# A nanobody against aphid tetratricopeptide repeat protein 12

The surface this nanobody covers is built from helices and mixes aromatic, aliphatic, polar and positively charged side chains. It belongs to tetratricopeptide repeat protein 12 from Aphididae, and the sequence shown may be just one domain.

Target: MSNLHMGDDGEFEESMRKVNLIGGIIKDLSSQNEAKSRIGMLRAEELLGDGEKSWDESSLKTVQNGTTINRKAFEDLGKPKDEIPSDAAGFMAHVERDAKQRSEAKKKEIKRSDYLKTMGNFEYRKGNYEKALIYFNQAIDVRKDSCVLFTNRALTKINLGLMDEVVSDCDRALHLNDRSLNAVLYKAEALWELGDTRAAEDLLETALKTHSDQTKRIQDYRNKLSCSR

Starting nanobody: QVKLEESGGGLVQAGGSLRLSCAASGRTFSIADMGWFRQTPGKERELVAAILAGDDSTHYADSVKGRFTISRDNAKSTVYLQMNSLKPEDTAVYYCAAGLEGELKWYWGPGTQVTVSS

The predicted pose of the binder on its target:
Amino acid sequence: MSNLHMGDDGEFEESMRKVNLIGGIIKDLSSQNEAKSRIGMLRAEELLGDGEKSWDESSLKTVQNGTTINRKAFEDLGKPKDEIPSDAAGFMAHVERDAKQRSEAKKKEIKRSDYLKTMGNFEYRKGNYEKALIYFNQAIDVRKDSCVLFTNRALTKINLGLMDEVVSDCDRALHLNDRSLNAVLYKAEALWELGDTRAAEDLLETALKTHSDQTKRIQDYRNKLSCSR
Amino acid sequence: QVKLEESGGGLVQAGGSLRLSCAASGRTFSIADMGWFRQTPGKERELVAAILAGDDSTHYADSVKGRFTISRDNAKSTVYLQMNSLKPEDTAVYYCAAGLEGELKWYWGPGTQVTVSS
Repeated sequence: MSNLHMGDDGEFEESMRKVNLIGGIIKDLSSQNEAKSRIGMLRAEELLGDGEKSWDESSLKTVQNGTTINRKAFEDLGKPKDEIPSDAAGFMAHVERDAKQRSEAKKKEIKRSDYLKTMGNFEYRKGNYEKALIYFNQAIDVRKDSCVLFTNRALTKINLGLMDEVVSDCDRALHLNDRSLNAVLYKAEALWELGDTRAAEDLLETALKTHSDQTKRIQDYRNKLSCSR
Repeated sequence: QVKLEESGGGLVQAGGSLRLSCAASGRTFSIADMGWFRQTPGKERELVAAILAGDDSTHYADSVKGRFTISRDNAKSTVYLQMNSLKPEDTAVYYCAAGLEGELKWYWGPGTQVTVSS
């Protein structure tokens, strides 16, 4: 799949994105893990249904309208906004405009990701863990610098029994915020369930030292793990 | 950390209206997802309406769409459920719930009884 030739525009990239999406669904559907198989069913239903009414429709139109960029590109030749000015005032205006454009793009990314996170939280709290996971996956695809998205996805995976995927999500969360107690607790739970009870205990002991104001919560978590075997 | 207190329940005739209020105490109301659930004896709690943090988007159970409206007043740390065109099947204990960022569990109020007479 990654060995497909790289075409010349967004139509090829969109086709590769669809192939990767379908491949992921097929992998989930083929899993012997019941939760992954159910997730694959939900993803397949969403792909075949009218899920295009989601937030992602503007993104699809942008890709379609990318074919019109050839007209804009031809007309934009010589536009001063894309050129580096030769004088100091023109250069400073260019730098300020570019910084503003990046700030607005980041704001849109955060807003879209926050919406998806909110929908994921909502489904999780209803007990719809498979739908919640789909929303958190989508939010992370849009924005990869949110510790909370990774800890929310990790907790969702714990409730789905996908322990083998929890550790990497917690490690990503800890990379973004090394003080995340949720990430430590969820990682310890995953390691415990995977049979590495020594590593899980070491994590909880370290958490007791680094989060001394959270001792009760950590001890309650340790007790929960011990009772679950 | 979060204390919720519902009010405004009571007895009402079918077709009538009630407005439930949920006062929240604690520091996190404006960043919480808020919801109303209801429960009849012998059944599990069901979501009635939610208003989500961030964009204040609203969600409703199909059985109440068009009749119920959820809203929040962040200055008063209060969420409201306006219930119009009430039916006997709306009879239940109504619970306020708060979902805090970073914790994927509900904090519950004690509940308020709504009874719709036929």

Every verdict on binding here is computed from predicted structures, and neither is measured. Numbering runs sequentially along each chain, without an antibody scheme. Each round mutates the best design so far, called the reference.

## Round 1: D to V at position 33, W to T at position 106

What happens when CDR1 gives up an acid and CDR3 a large ring? The predicted effect is negative, and the start remains the reference. Neither design is placed reliably on the target, so contacts cannot explain the difference.

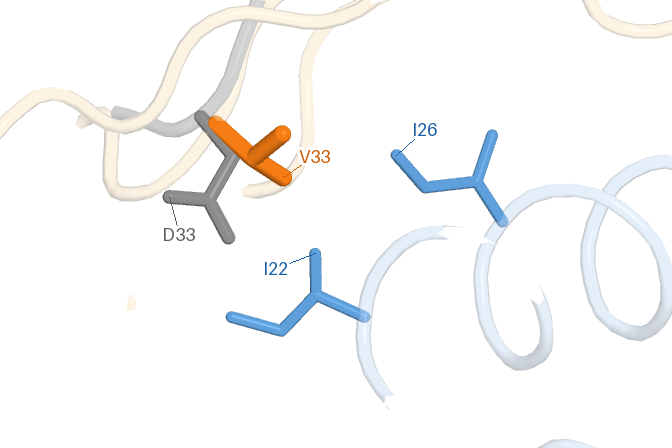
D to V at position 33 near target I22 and I26, with the old side chain gray, the new one orange and target residues blue. Here and below, any dashes link polar atoms that lie close in one sampled model; a bond that most other predictions lack is treated as absent in the text.

## Round 2: A to L at position 50, L to A at position 52

What if two CDR2 side chains trade places? The variant is more likely to bind, by the model, and becomes the reference. A definite pose emerges, with binder L50 against target F122, R125 and K126, and binder A52 against F122. Leucine plausibly suits that ring and the hydrocarbon stems of the basic residues, but the two mutations share the credit.

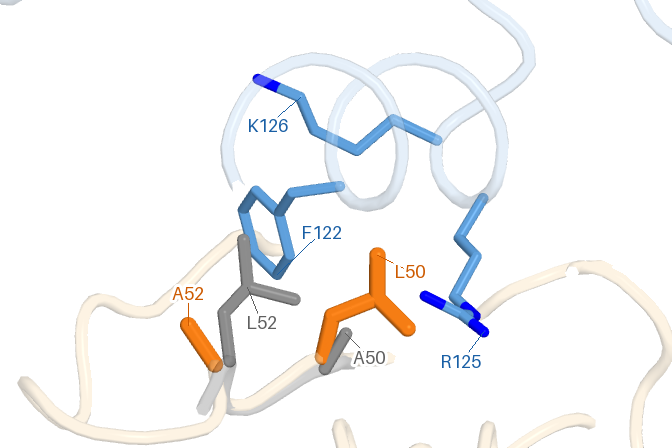
A to L at position 50 and L to A at position 52, with target F122, R125 and K126.

## Round 3: L to K at position 104

Can this CDR3 position take a positive charge? Lysine is predicted to destabilize the complex greatly. In the reference, leucine nestles among target N121, Y124, F136, N152 and L155, whereas the variant has no dependable placement. Burying a charge in this partly hydrophobic pocket is probably costly.

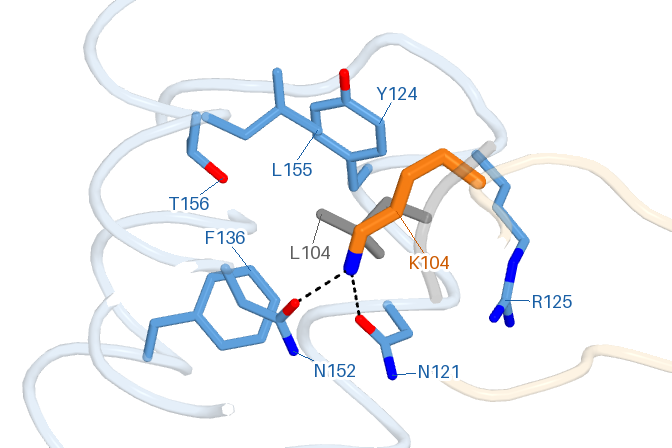
L to K at position 104, with target Y124, F136 and L155 among the residues shown.

## Round 4: L to Y at position 104

How does an aromatic ring fare there? It comes out far behind in the prediction. Target Y124 and F136, both touched by leucine, might seem natural partners, yet the model no longer settles on a pose. Tyrosine may be too large for the space.

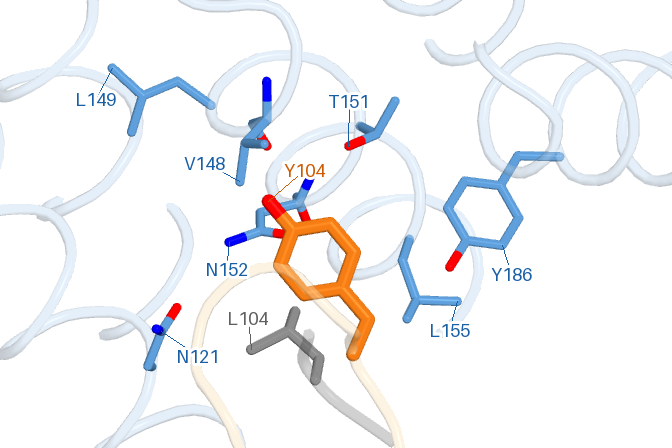
L to Y at position 104, near target N121, N152, L155 and Y186.

## Round 5: H to Q at position 59

Can an amide stand in for a CDR2 histidine? The variant is predicted to bind much more weakly. Binder H59 rests against target F122 and K126, and with glutamine the docking becomes uncertain. The flat ring likely offers packing that a flexible polar chain cannot.

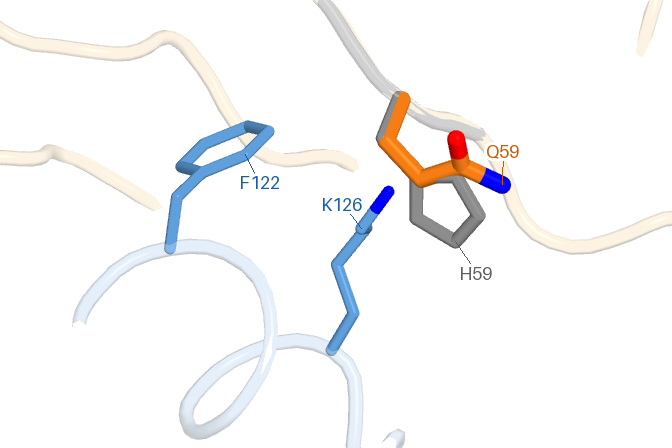
H to Q at position 59, with target F122 and K126.

## Round 6: L to V at position 50, I to V at position 51

What comes of trimming two CDR2 neighbours? The predicted effect is strongly negative, and no clear pose survives. Binder L50 reaches target F122, R125 and K126, while I51 only grazes F122. Lost reach at position 50 is the likelier cause, though this round does not separate the two.

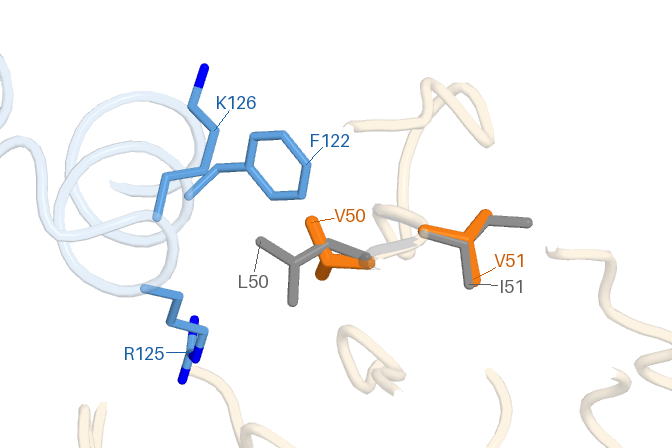
L to V at position 50 and I to V at position 51, with target F122, R125 and K126.

## Round 7: L to I at position 104

Does moving one methyl branch in CDR3 matter? By the model, this variant is far less likely to bind. Leucine's fit against target Y124, F136 and L155 gives way to an unresolved placement. Since the isomers match in size and are both hydrophobic, the pocket appears to select for shape.

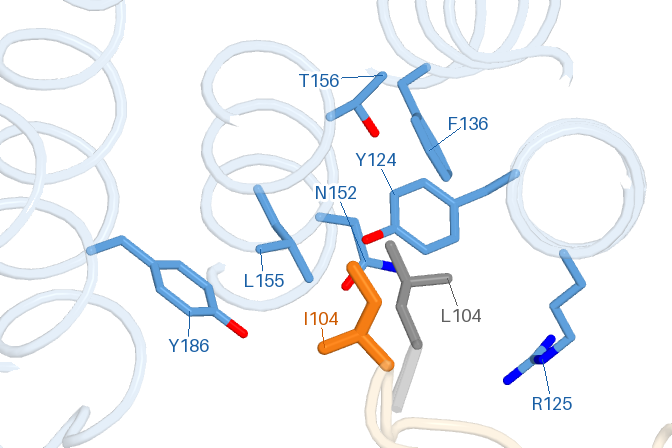
L to I at position 104, near target Y124, F136, N152 and L155.

## Round 8: L to E at position 104

And a negative charge at the same position? Glutamate falls far behind in the prediction, with no trustworthy pose. A carboxylate would presumably pay heavily to shed water where leucine meets the target's aromatic and aliphatic side chains.

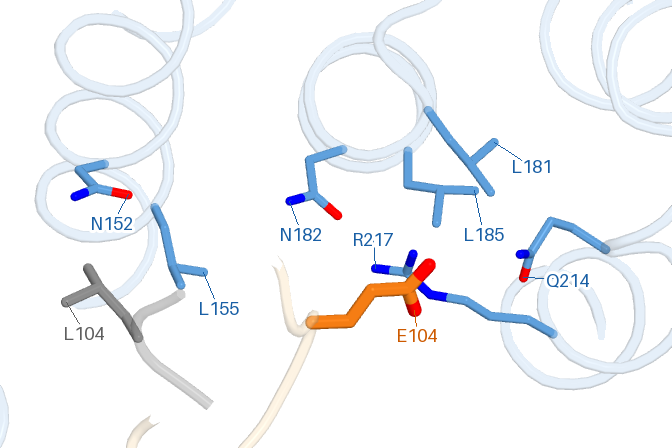
L to E at position 104, near target N152, L155, N182 and R217.

## Round 9: L to N at position 50, A to I at position 52

What if CDR2 gains polarity at one position and bulk at another? The pair is predicted to destabilize the complex severely. Both original residues lean on target F122, and the variant cannot be placed with confidence. Asparagine may suit that ring poorly, isoleucine may crowd it, or both.

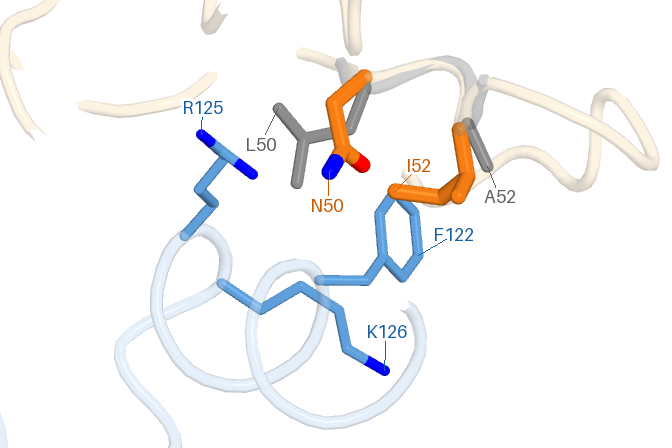
L to N at position 50 and A to I at position 52, with target F122, R125 and K126.

## Round 10: L to D at position 50

Would an acid suit this part of CDR2? Predicted binding is much weaker. Leucine's partners include target R125 and K126, but no credible pose emerges to show a salt bridge with either. Nonpolar contact with their stems and with F122 seems to matter more than opposite charge.

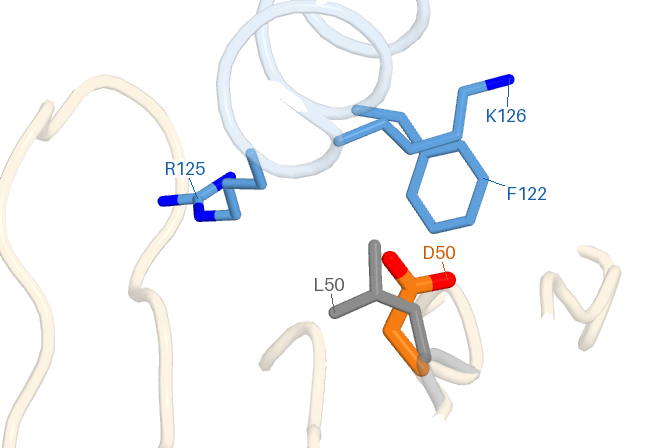
L to D at position 50, with target F122, R125 and K126.

## Round 11: W to Y at position 106

Will a smaller aromatic serve in CDR3? Tyrosine comes out behind in the prediction. Binder W106 lies against target R125, and the pose is doubtful after the mutation. Tryptophan's broader face may cover the arginine better.

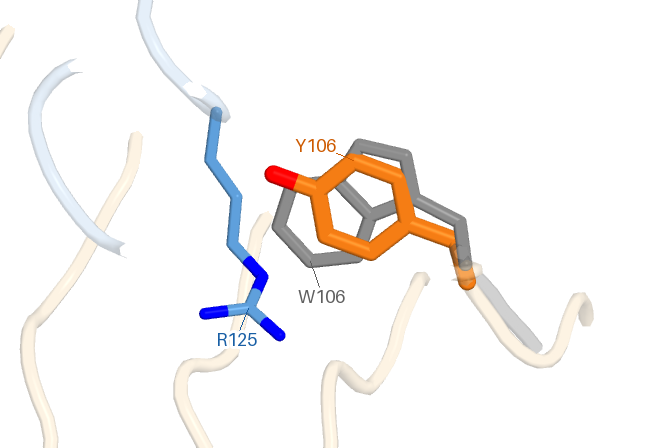
W to Y at position 106, with target R125.

## Round 12: L to F at position 50

How about a larger hydrophobic residue in CDR2? The model makes binding far less likely. Leucine's packing on target F122, R125 and K126 is replaced by no dependable arrangement, suggesting that a rigid ring fits this spot poorly.

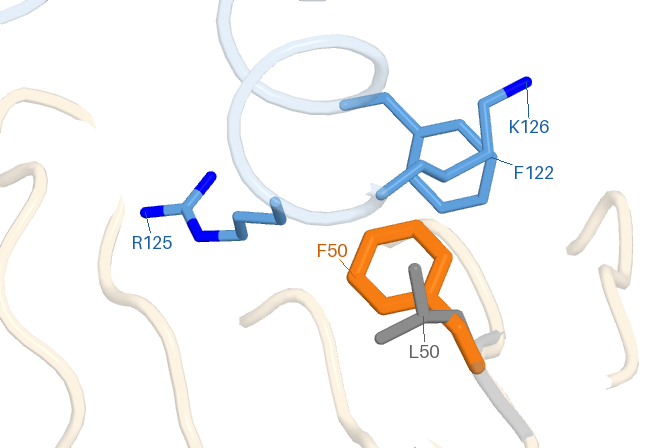
L to F at position 50, with target F122, R125 and K126.

## Round 13: E to D at position 101

What does shortening a CDR3 acid do? It is predicted to stabilize the complex, and D101 joins the reference. Binder E101 only brushes target K117, and D101 has no lasting target contact.

The gains lie nearby. The backbone of binder G102 now hydrogen bonds to target N121 and N152, and target R125 gains a backbone hydrogen bond from binder L104 while losing one from L100. The shorter side chain may help indirectly, by letting the loop settle differently.

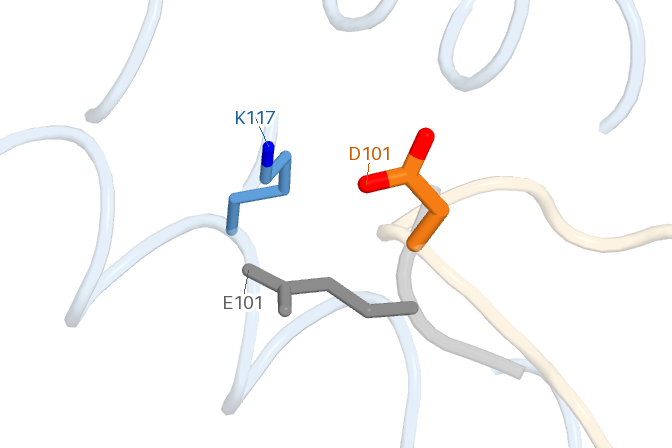
E to D at position 101, with target K117.

## Round 14: K to R at position 105

Is one basic residue as good as another in CDR3? The arginine variant is predicted to bind much more tightly and becomes the reference. Both side chains press against target R217 despite sharing its charge, so the contacts do not explain the gain. Arginines can stack their flat guanidinium groups, but that is only a possibility here.

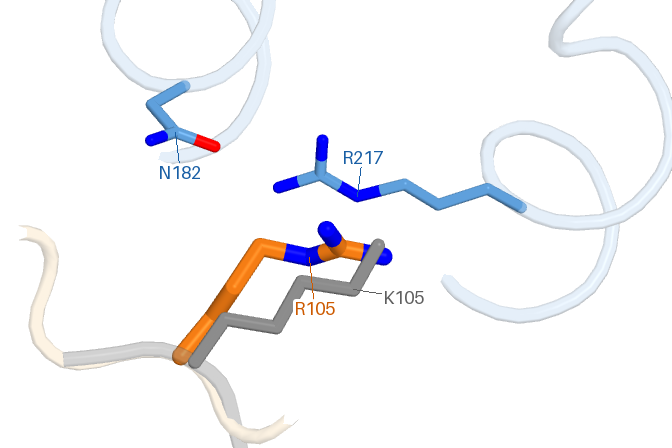
K to R at position 105, with target N182 and R217.

## Round 15: G to V at position 99

What follows when a CDR3 glycine acquires a branched side chain? The predicted effect is large and negative. Binder G99 makes only glancing contact with target R125, yet valine leaves the whole placement uncertain. The loop may need glycine's small size or backbone freedom.

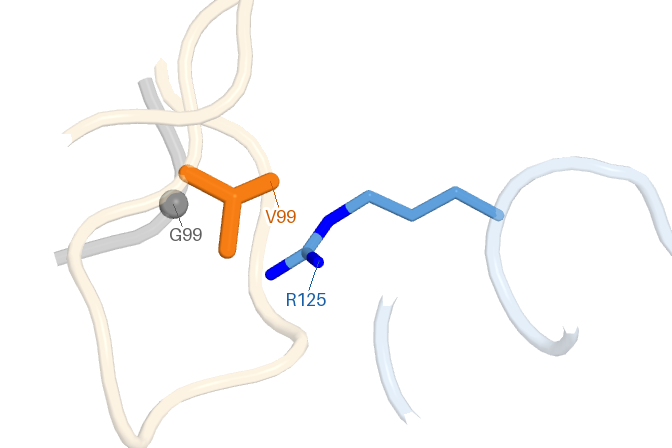
G to V at position 99, with target R125.

## Round 16: L to F at position 50

Does phenylalanine in CDR2 fare differently now that CDR3 has changed? It again comes out far behind in the prediction, though this time with a defined pose. F50 keeps target F122 and R125 but loses K126.

Elsewhere, binder D33 gains a hydrogen bond to target N121, and binder L47 meets F122. Against that, binder D33, A52 and H59 lose their packing on target R125, F122 and K126, respectively. The ring seems to displace its neighbours from their partners.

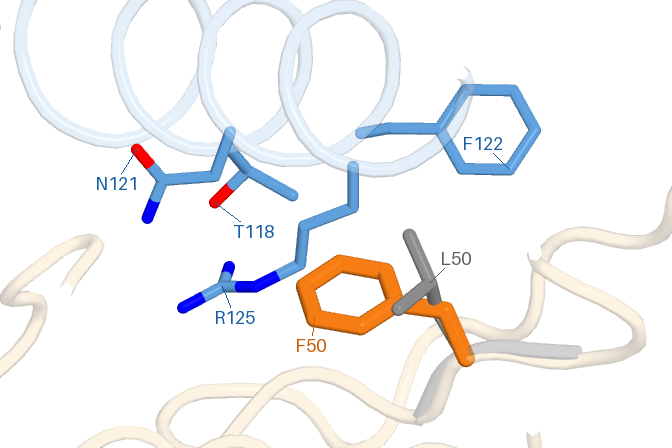
L to F at position 50, with target T118, N121, F122 and R125.

## Round 17: L to I at position 50, G to L at position 99

What about an isomer in CDR2 combined with added bulk in CDR3? This design is far less likely to bind, by the model, and has no settled pose. Isoleucine could disturb leucine's packing on target F122, R125 and K126, while L99 could crowd the spot where glycine skims R125. Their effects cannot be separated.

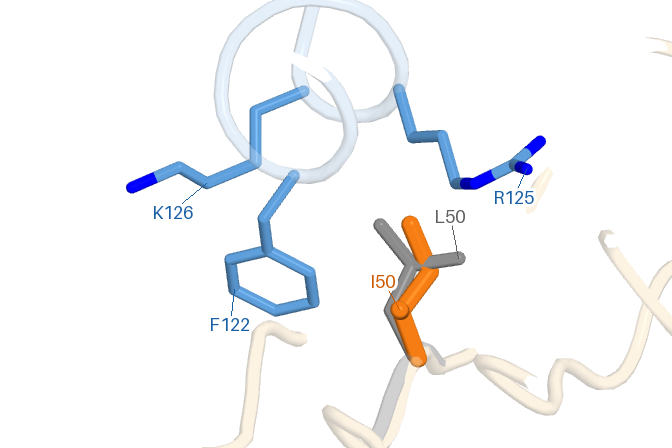
L to I at position 50, with target F122, R125 and K126.

## The resulting design

The best design is the reference from round 14, which is far ahead of the start in the prediction. It carries A to L at position 50, L to A at position 52, E to D at position 101 and K to R at position 105.

Final nanobody: QVKLEESGGGLVQAGGSLRLSCAASGRTFSIADMGWFRQTPGKERELVALIAAGDDSTHYADSVKGRFTISRDNAKSTVYLQMNSLKPEDTAVYYCAAGLDGELRWYWGPGTQVTVSS

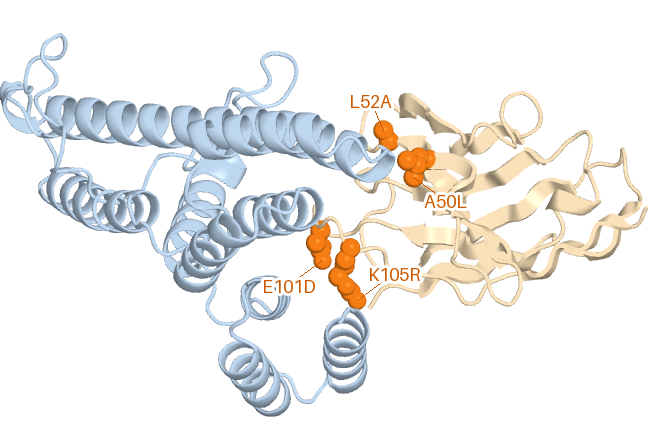
The whole final complex, with the target pale blue, the binder pale orange and side chains that differ from the start as orange spheres.

## What this target wants from a binder

Around target F122 and K126, the predictions favor a closely fitted CDR2, with leucine at position 50 paired with alanine at 52, and histidine at 59. Target R125 is a hub, forming a salt bridge with binder D33, packing against L50 and W106, and hydrogen bonding to the backbone at E103 and L104.

In CDR3, they favor leucine at 104 for the pocket lined by target Y124, F136 and L155, along with glycine at 99, aspartate at 101, tryptophan at 106 and arginine at 105, beside target R217. In this loop arrangement the backbone of binder G102 bonds to target N121 and N152, while binder E103 rests on target V148 and hydrogen bonds to N182.

The predictions disfavor charge, an aromatic ring or altered branching at 104, an acid or phenylalanine at 50, glutamine at 59, bulk at 99 and a smaller ring at 106. On this surface, even a conservative mutation can shift predicted binding greatly in either direction.